# Tuning a minibinder against a WYL domain-containing protein

The starting design is an 86-residue minibinder, and its target is a WYL domain-containing protein from Methanosarcinaceae. Every structure and outcome here comes from computation, and none has been confirmed by experiment.

Target sequence: MSLEIIKQAITNRNIIRFYYDDKQRIVEPYLIGNTSTGKQSLRAYQIGGYSNSKIPAWKIFTVMNMYDVVLTDDSFSRRPDYNPNDRGMMSILYRVE

Starting binder: NDLLFLRGLPPQDREVLSETYAYIQTIRDPVIRAALLRRLIAFVARYRANGQDRVLKRRFLRDIAKAFRVVERIEGREDPGEDDDD

In silico complex, binder last:
Amino acid sequence: MSLEIIKQAITNRNIIRFYYDDKQRIVEPYLIGNTSTGKQSLRAYQIGGYSNSKIPAWKIFTVMNMYDVVLTDDSFSRRPDYNPNDRGMMSILYRVE
Amino acid sequence: NDLLFLRGLPPQDREVLSETYAYIQTIRDPVIRAALLRRLIAFVARYRANGQDRVLKRRFLRDIAKAFRVVERIEGREDPGEDDDD
């Protein structure tokens, strides 16, 4: 369920809202891939919600640790600093083109 | 999805729960892995018994995601760029 919502948001370039470490996050989702620790993860630009560090900023989230994922009606434009060949991923499964 | 314990559930449920099962199998600690597998199987039985109640599914997925996060910290499986509460 979460993965299908995230894929839909990547395809349609919609902002998503979810909880991660019990804190709400609001992000622009760009890319799903597999990391070197064997986890399927989302590369996203966090624009709102909780963050100890300054936002907006690029973040990575483990998909299986995301919960209550909601597709919003708000859309985003592809950022010029987005790297579609994400070096943090051993393989890329789905991405904003 | 071809896991027998998920047979008969709606396709969307089979997909997310089979992903949950697969992730549990990657856990290194066999005691934790067995405990989380029991929770998944118990959830599926309760889900069927309660008419596939969406509130039960949402609560289970939330609780299991939190458990996975704890396991990842215990097993040192955090990736670079996964900033936490600092």

The binder lays its first and third helices against the target, with Tyr23 and Phe68 resting on the target's Met64. Its acidic tail runs past the target's Thr35, Thr37 and Lys39. Each mutant is built from, and compared with, the best design so far, called the incumbent.

## 1. R69Y, E72K and D79A

Do these swaps damage the interface?

Prediction: Yes, binding likely suffers badly, and the mutant has no reliable pose. In the incumbent, Arg69 forms a salt bridge with the target's Asp21, while Glu72 and Asp79 both pair with its Lys39. All three pairs are removed, and Lys72 may repel Lys39, but no single swap can be blamed.

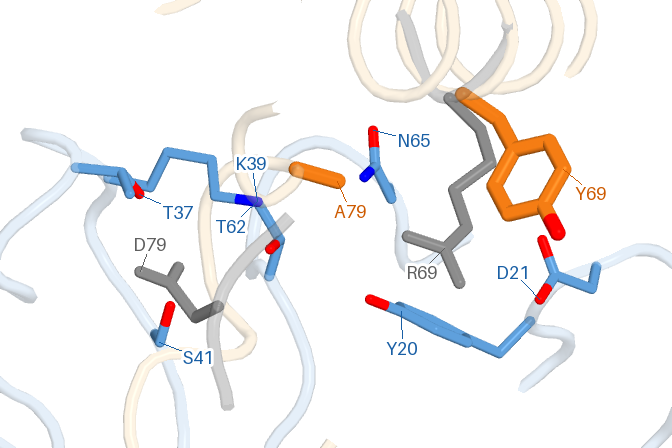
D79A and R69Y overlaid on the incumbent's pose near the target's Asp21, Thr37 and Lys39, with old side chains gray, new ones orange and target residues blue. In every panel, a dashed line is a polar contact in that particular model; the discussion ignores those that don't recur across predictions.

## 2. A65R

Does A65R give the target a stronger partner than the incumbent?

Prediction: No, a weaker one, with uncertain placement. Ala65, in the third helix, sits against the target's Asn65. A long, charged side chain may be hard to accommodate there, though no dependable structure shows why.

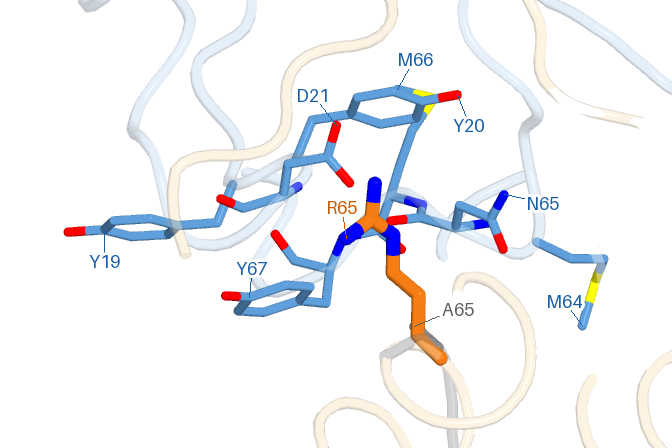
A65R overlaid on the incumbent's pose near the target's Asp21 and Asn65.

## 3. E78K and E82R

Is this mutant an improvement or a regression in binding?

Prediction: A large regression, with no convincing pose. In the tail, Glu78 only grazes the target, but Glu82 hydrogen-bonds to the target's Tyr20 and Thr62 and pairs with its Lys39. Reversing both charges near that lysine plausibly turns attraction into repulsion.

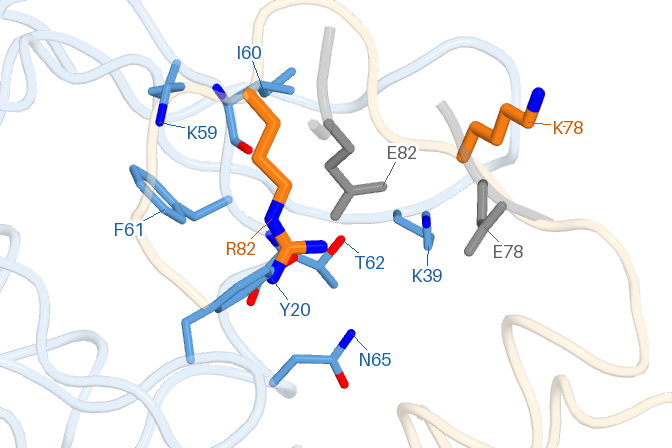
E78K and E82R overlaid on the incumbent's pose near the target's Tyr20, Lys39 and Thr62.

## 4. F60Y, L61F and E78A

With these swaps as the only differences, would binding remain the same?

Prediction: No, it would increase. In the third helix, Leu61 hardly reaches the target's Tyr67, whereas Phe61 packs against it, as aromatic rings readily do. Position 60 makes no lasting contact either way, and position 78 stays marginal.

The binder also shifts: Gln12 gains contacts with the target's Met1, Ser2 and Asp68, while Val16 and Arg58 lose theirs. Credit cannot be divided, and all three swaps carry forward.

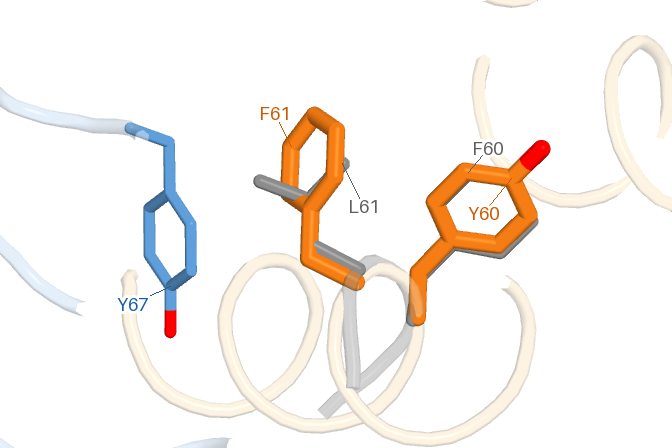
L61F and F60Y near the target's Tyr67, with the old binder overlaid on the new pose.

## 5. D13G, R62H and D79P

Do these swaps harm the interface?

Prediction: Yes, binding likely suffers greatly, and no clear pose emerges. Glycine removes the like-charge pairing of Asp13 with the target's Asp68, but can loosen the first helix. The other swaps sacrifice Arg62's salt bridge to the target's Asp22 and Asp79's bonds to its Thr35, Thr37 and Lys39. Any of these could contribute.

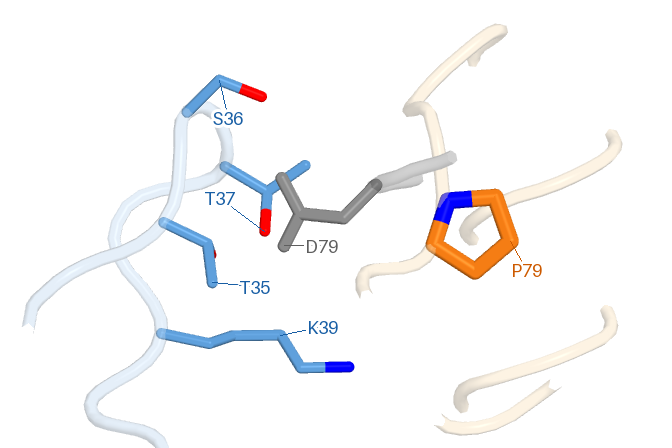
D79P beside the target's Thr35, Thr37 and Lys39.

## 6. A65L

Does A65L make the binder a stronger partner?

Prediction: No, a much weaker one, which the modelling cannot place reliably. The incumbent's Ala65 just brushes the target's Asp21 and Asn65. Leucine offers more nonpolar surface, and these light contacts do not explain the drop.

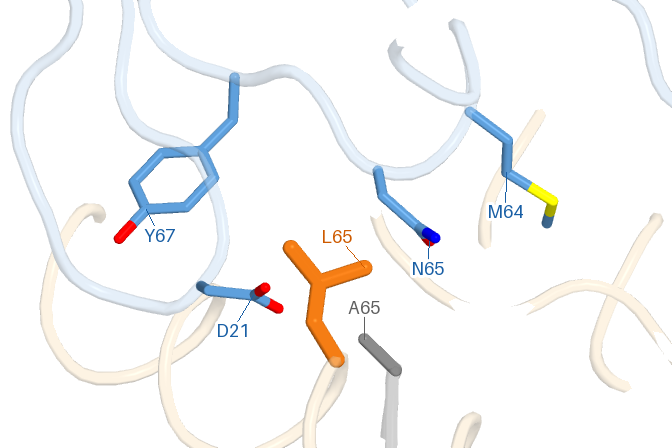
A65L near the target's Asp21, Asn65 and Tyr67.

## 7. K57A and D79L

Does this pair bring an improvement or a regression?

Prediction: A severe regression, without a trustworthy pose. Lys57, in the third helix, lies on the target's Tyr67 and pairs with its Asp68; alanine is too short and has no charge. Leucine cannot reproduce the polar bonds of the binder's Asp79. Either loss could matter.

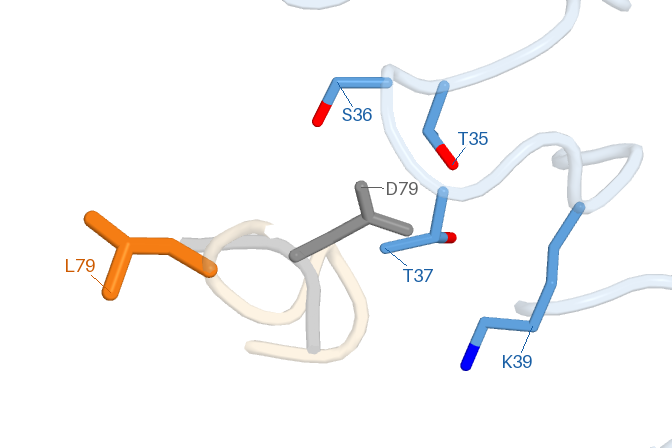
D79L beside the target's Thr35, Thr37 and Lys39.

## 8. G81E

If G81E were the only difference, would binding remain the same?

Prediction: Yes, roughly. Gly81, in the tail, skims the target's Ile60, while glutamate reaches its Arg43 to form a salt bridge. Among other small changes, the binder's Arg77 loses a backbone hydrogen bond to the target's Thr37, perhaps offsetting the gain. The incumbent stays.

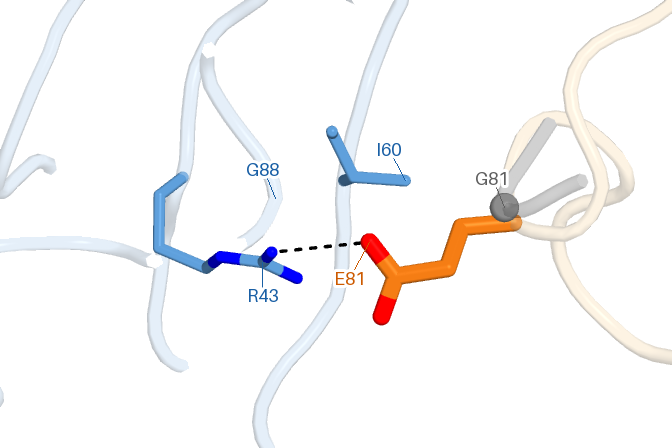
G81E near the target's Arg43 and Ile60.

## 9. E72D

Does E72D damage the interface?

Prediction: No, it likely benefits binding, and Asp72 is kept. This third-helix acid retains its salt bridge to the target's Lys39 but no longer packs against it. A shorter side chain may give up less freedom in forming the pair, though the contacts alone do not explain the gain.

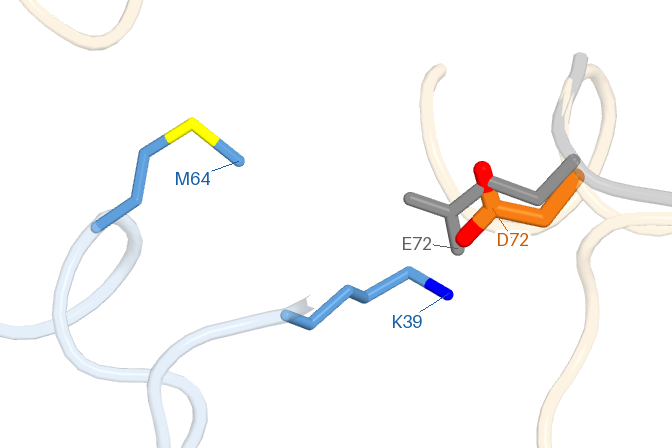
E72D near the target's Lys39 and Met64.

## 10. D83P

Does D83P give the target a stronger partner?

Prediction: Yes, a stronger one, so Pro83 carries forward. Asp83 only brushes the target's Tyr20 and Ile60, and proline makes no consistent contact here. Elsewhere, the binder's Glu15 gains a hydrogen bond to the backbone of the target's Met1. The benefit may be indirect, since proline stiffens the tail and removes a charge.

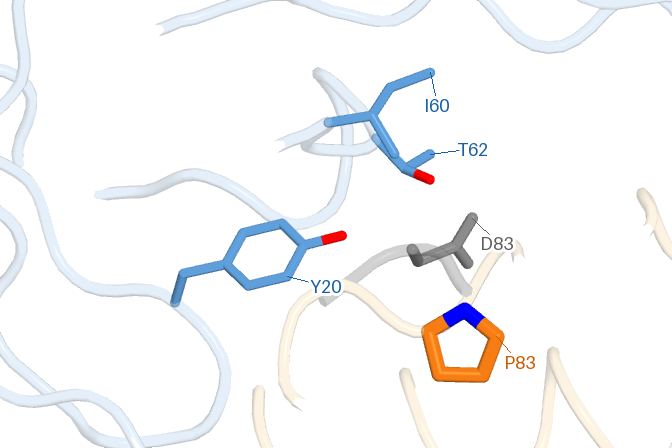
D83P near the target's Tyr20 and Ile60.

## 11. R54Y and D72P

In binding terms, is this mutant a step forward or back?

Prediction: A long step back, with the pose left in doubt. Arg54 hardly meets the target's Tyr19, whereas Asp72 pairs with its Lys39. Proline removes that charge and tends to break helices, making it the likelier cause, though it is not tested alone.

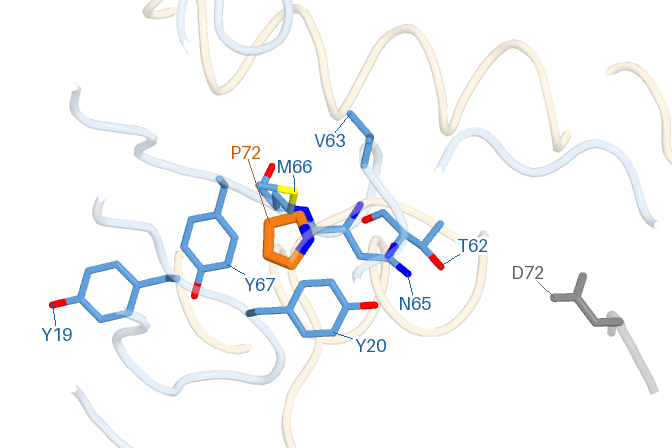
D72P overlaid on the incumbent's pose, with the target's Tyr20, Thr62 and Asn65.

## 12. E19M

Would binding stay the same with E19M alone?

Prediction: No, it would increase, and Met19 joins the incumbent. Glu19, in the first helix, scarcely touches the target's Met64. Methionine packs against both that residue and the neighbouring Val63, suggesting that a flexible, nonpolar side chain suits this greasy patch better than a charge.

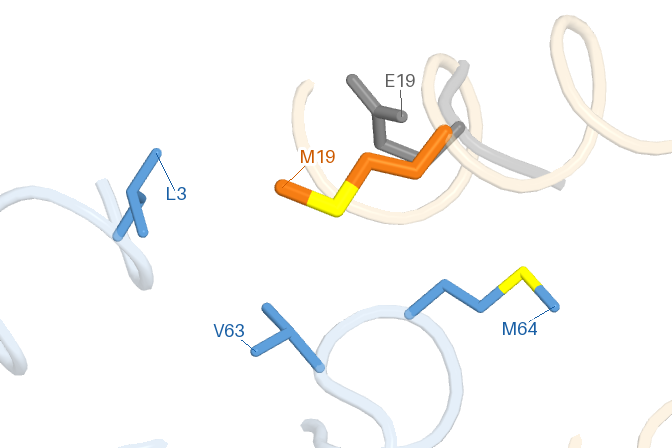
E19M near the target's Leu3, Val63 and Met64.

## 13. D79S

Does D79S hurt the interface?

Prediction: No, binding likely holds, and the incumbent stays. Asp79 hydrogen-bonds to the target's Thr35, Ser36 and Thr37 and pairs with its Lys39; serine merely grazes Thr37. The tail seems to compensate: Arg77 lets go, but Pro80 settles on the target's Thr35 and Glu82 bonds to its Tyr20. Losing Asp79 therefore need not, by itself, explain the earlier setbacks.

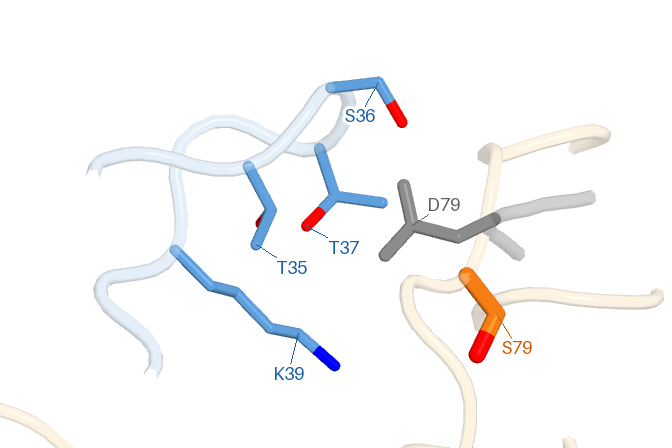
D79S beside the target's Thr35, Ser36, Thr37 and Lys39.

## 14. A78D

Does A78D yield a stronger partner than the incumbent?

Prediction: No, an equivalent one, so Ala78 remains. Both side chains only skim the target's Thr37, and aspartate forms no salt bridge with the nearby Lys39. This tail position appears too peripheral for the added acid to matter.

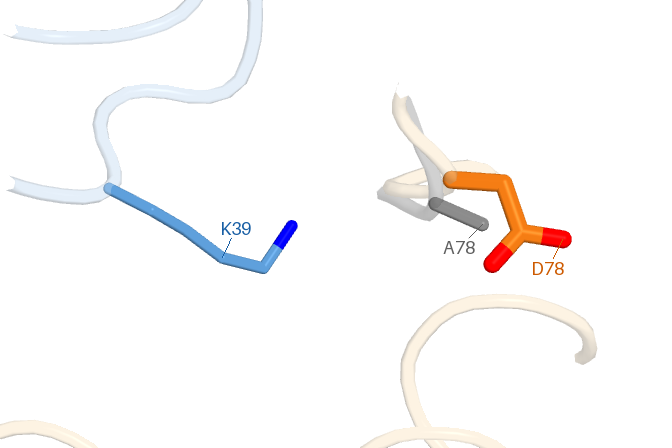
A78D near the target's Lys39.

## 15. Y23R and F68Q

Is this mutant an improvement or a regression?

Prediction: A major regression, with no dependable pose. Tyr23 and Phe68 press on the target's Met64 from the first and third helices. Replacing both rings with polar side chains probably dismantles that hydrophobic seat, though their separate shares are unknown.

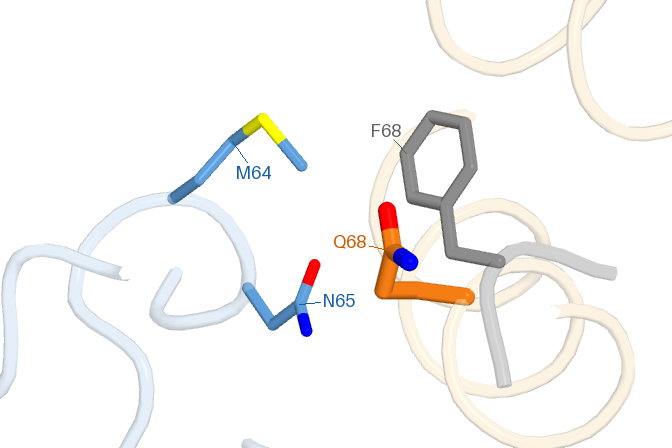
F68Q near the target's Met64 and Asn65.

## 16. A65L and G81E

With only these two differences, would binding remain the same?

Prediction: No, it would increase, and both swaps carry forward. Where Ala65 meets only the target's Asn65, leucine also covers its Tyr20 and Asp21. Glu81 pairs with the target's Arg43 and rests on its Ile60, where glycine had no lasting contact.

Alone, A65L was strongly unfavorable and G81E neutral, but the incumbent has since acquired E72D, D83P and E19M. Either the pairing or the new background could explain the difference.

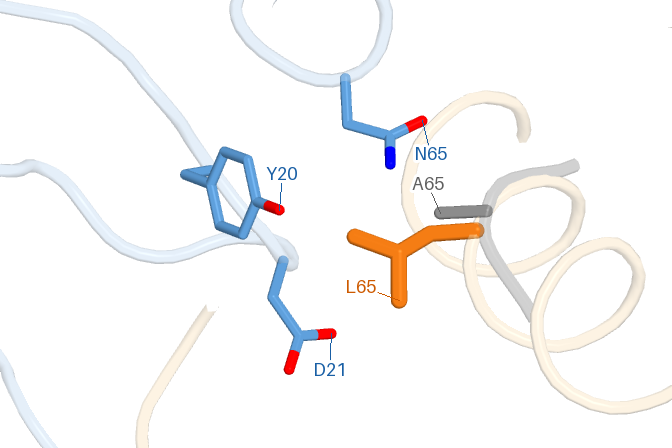
A65L near the target's Tyr20, Asp21 and Asn65.

## 17. T20Q and K66R

Do these swaps damage the interface?

Prediction: No, they likely benefit binding, and both are kept. In the first helix, Thr20 scarcely reaches the target's Met64, while the longer glutamine packs against it and hydrogen-bonds to its backbone. In the third, arginine turns Lys66's glancing contact with the target's Asp21 into a salt bridge. Either or both could account for the gain.

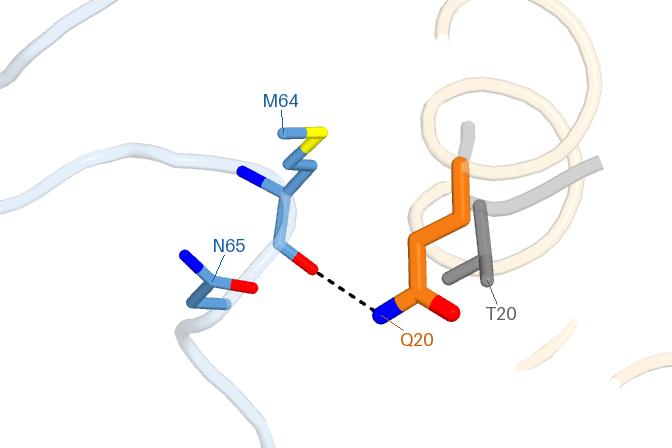
T20Q near the target's Met64 and Asn65.

## What this target wants

The best design overall is this last mutant, which has a confidently modelled interface and is predicted to bind far better than the start. It carries E19M, T20Q, F60Y, L61F, A65L, K66R, E72D, A78 in place of Glu78 (E78A), G81E and D83P.

Final binder: NDLLFLRGLPPQDREVLSMQYAYIQTIRDPVIRAALLRRLIAFVARYRANGQDRVLKRRYFRDILRAFRVVDRIEGRADPEEPDDD

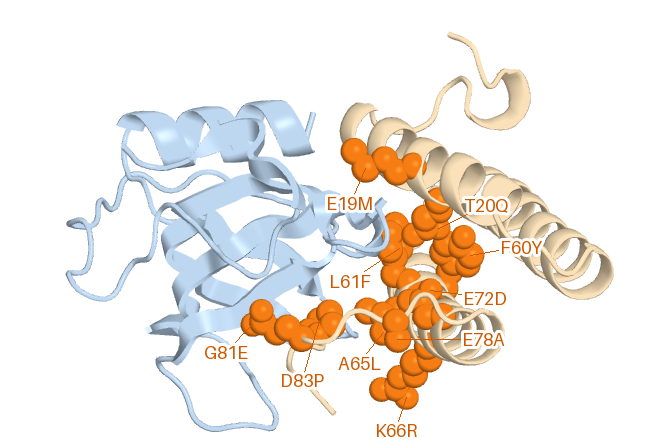
The final complex, with the target pale blue, the binder pale orange and side chains that differ from the start shown as orange spheres.

The predictions favor nonpolar cover for the target's Met64, supplied by the binder's Met19, Tyr23 and Phe68, with Gln20 reaching the backbone. They also favor a design with an aromatic ring at binder position 61, against the target's Tyr67. Leucine can suit position 65, but only in the right context.

Around this core, the favored designs match charges. The binder's Lys57, Arg62, Arg66 and Arg69 face the target's Asp68, Asp22 and Asp21. A short acid at binder position 72 meets the target's Lys39, and Glu81 meets its Arg43. In the tail, proline helps at 83, position 78 accepts alanine or aspartate, and 79 accepts aspartate or serine.

The predictions discourage arginine at binder position 65. From combined swaps, they also warn against positive charges near the target's Lys39, proline at binder position 72, stripping several salt bridges at once, and polar replacements for the rings on the target's Met64.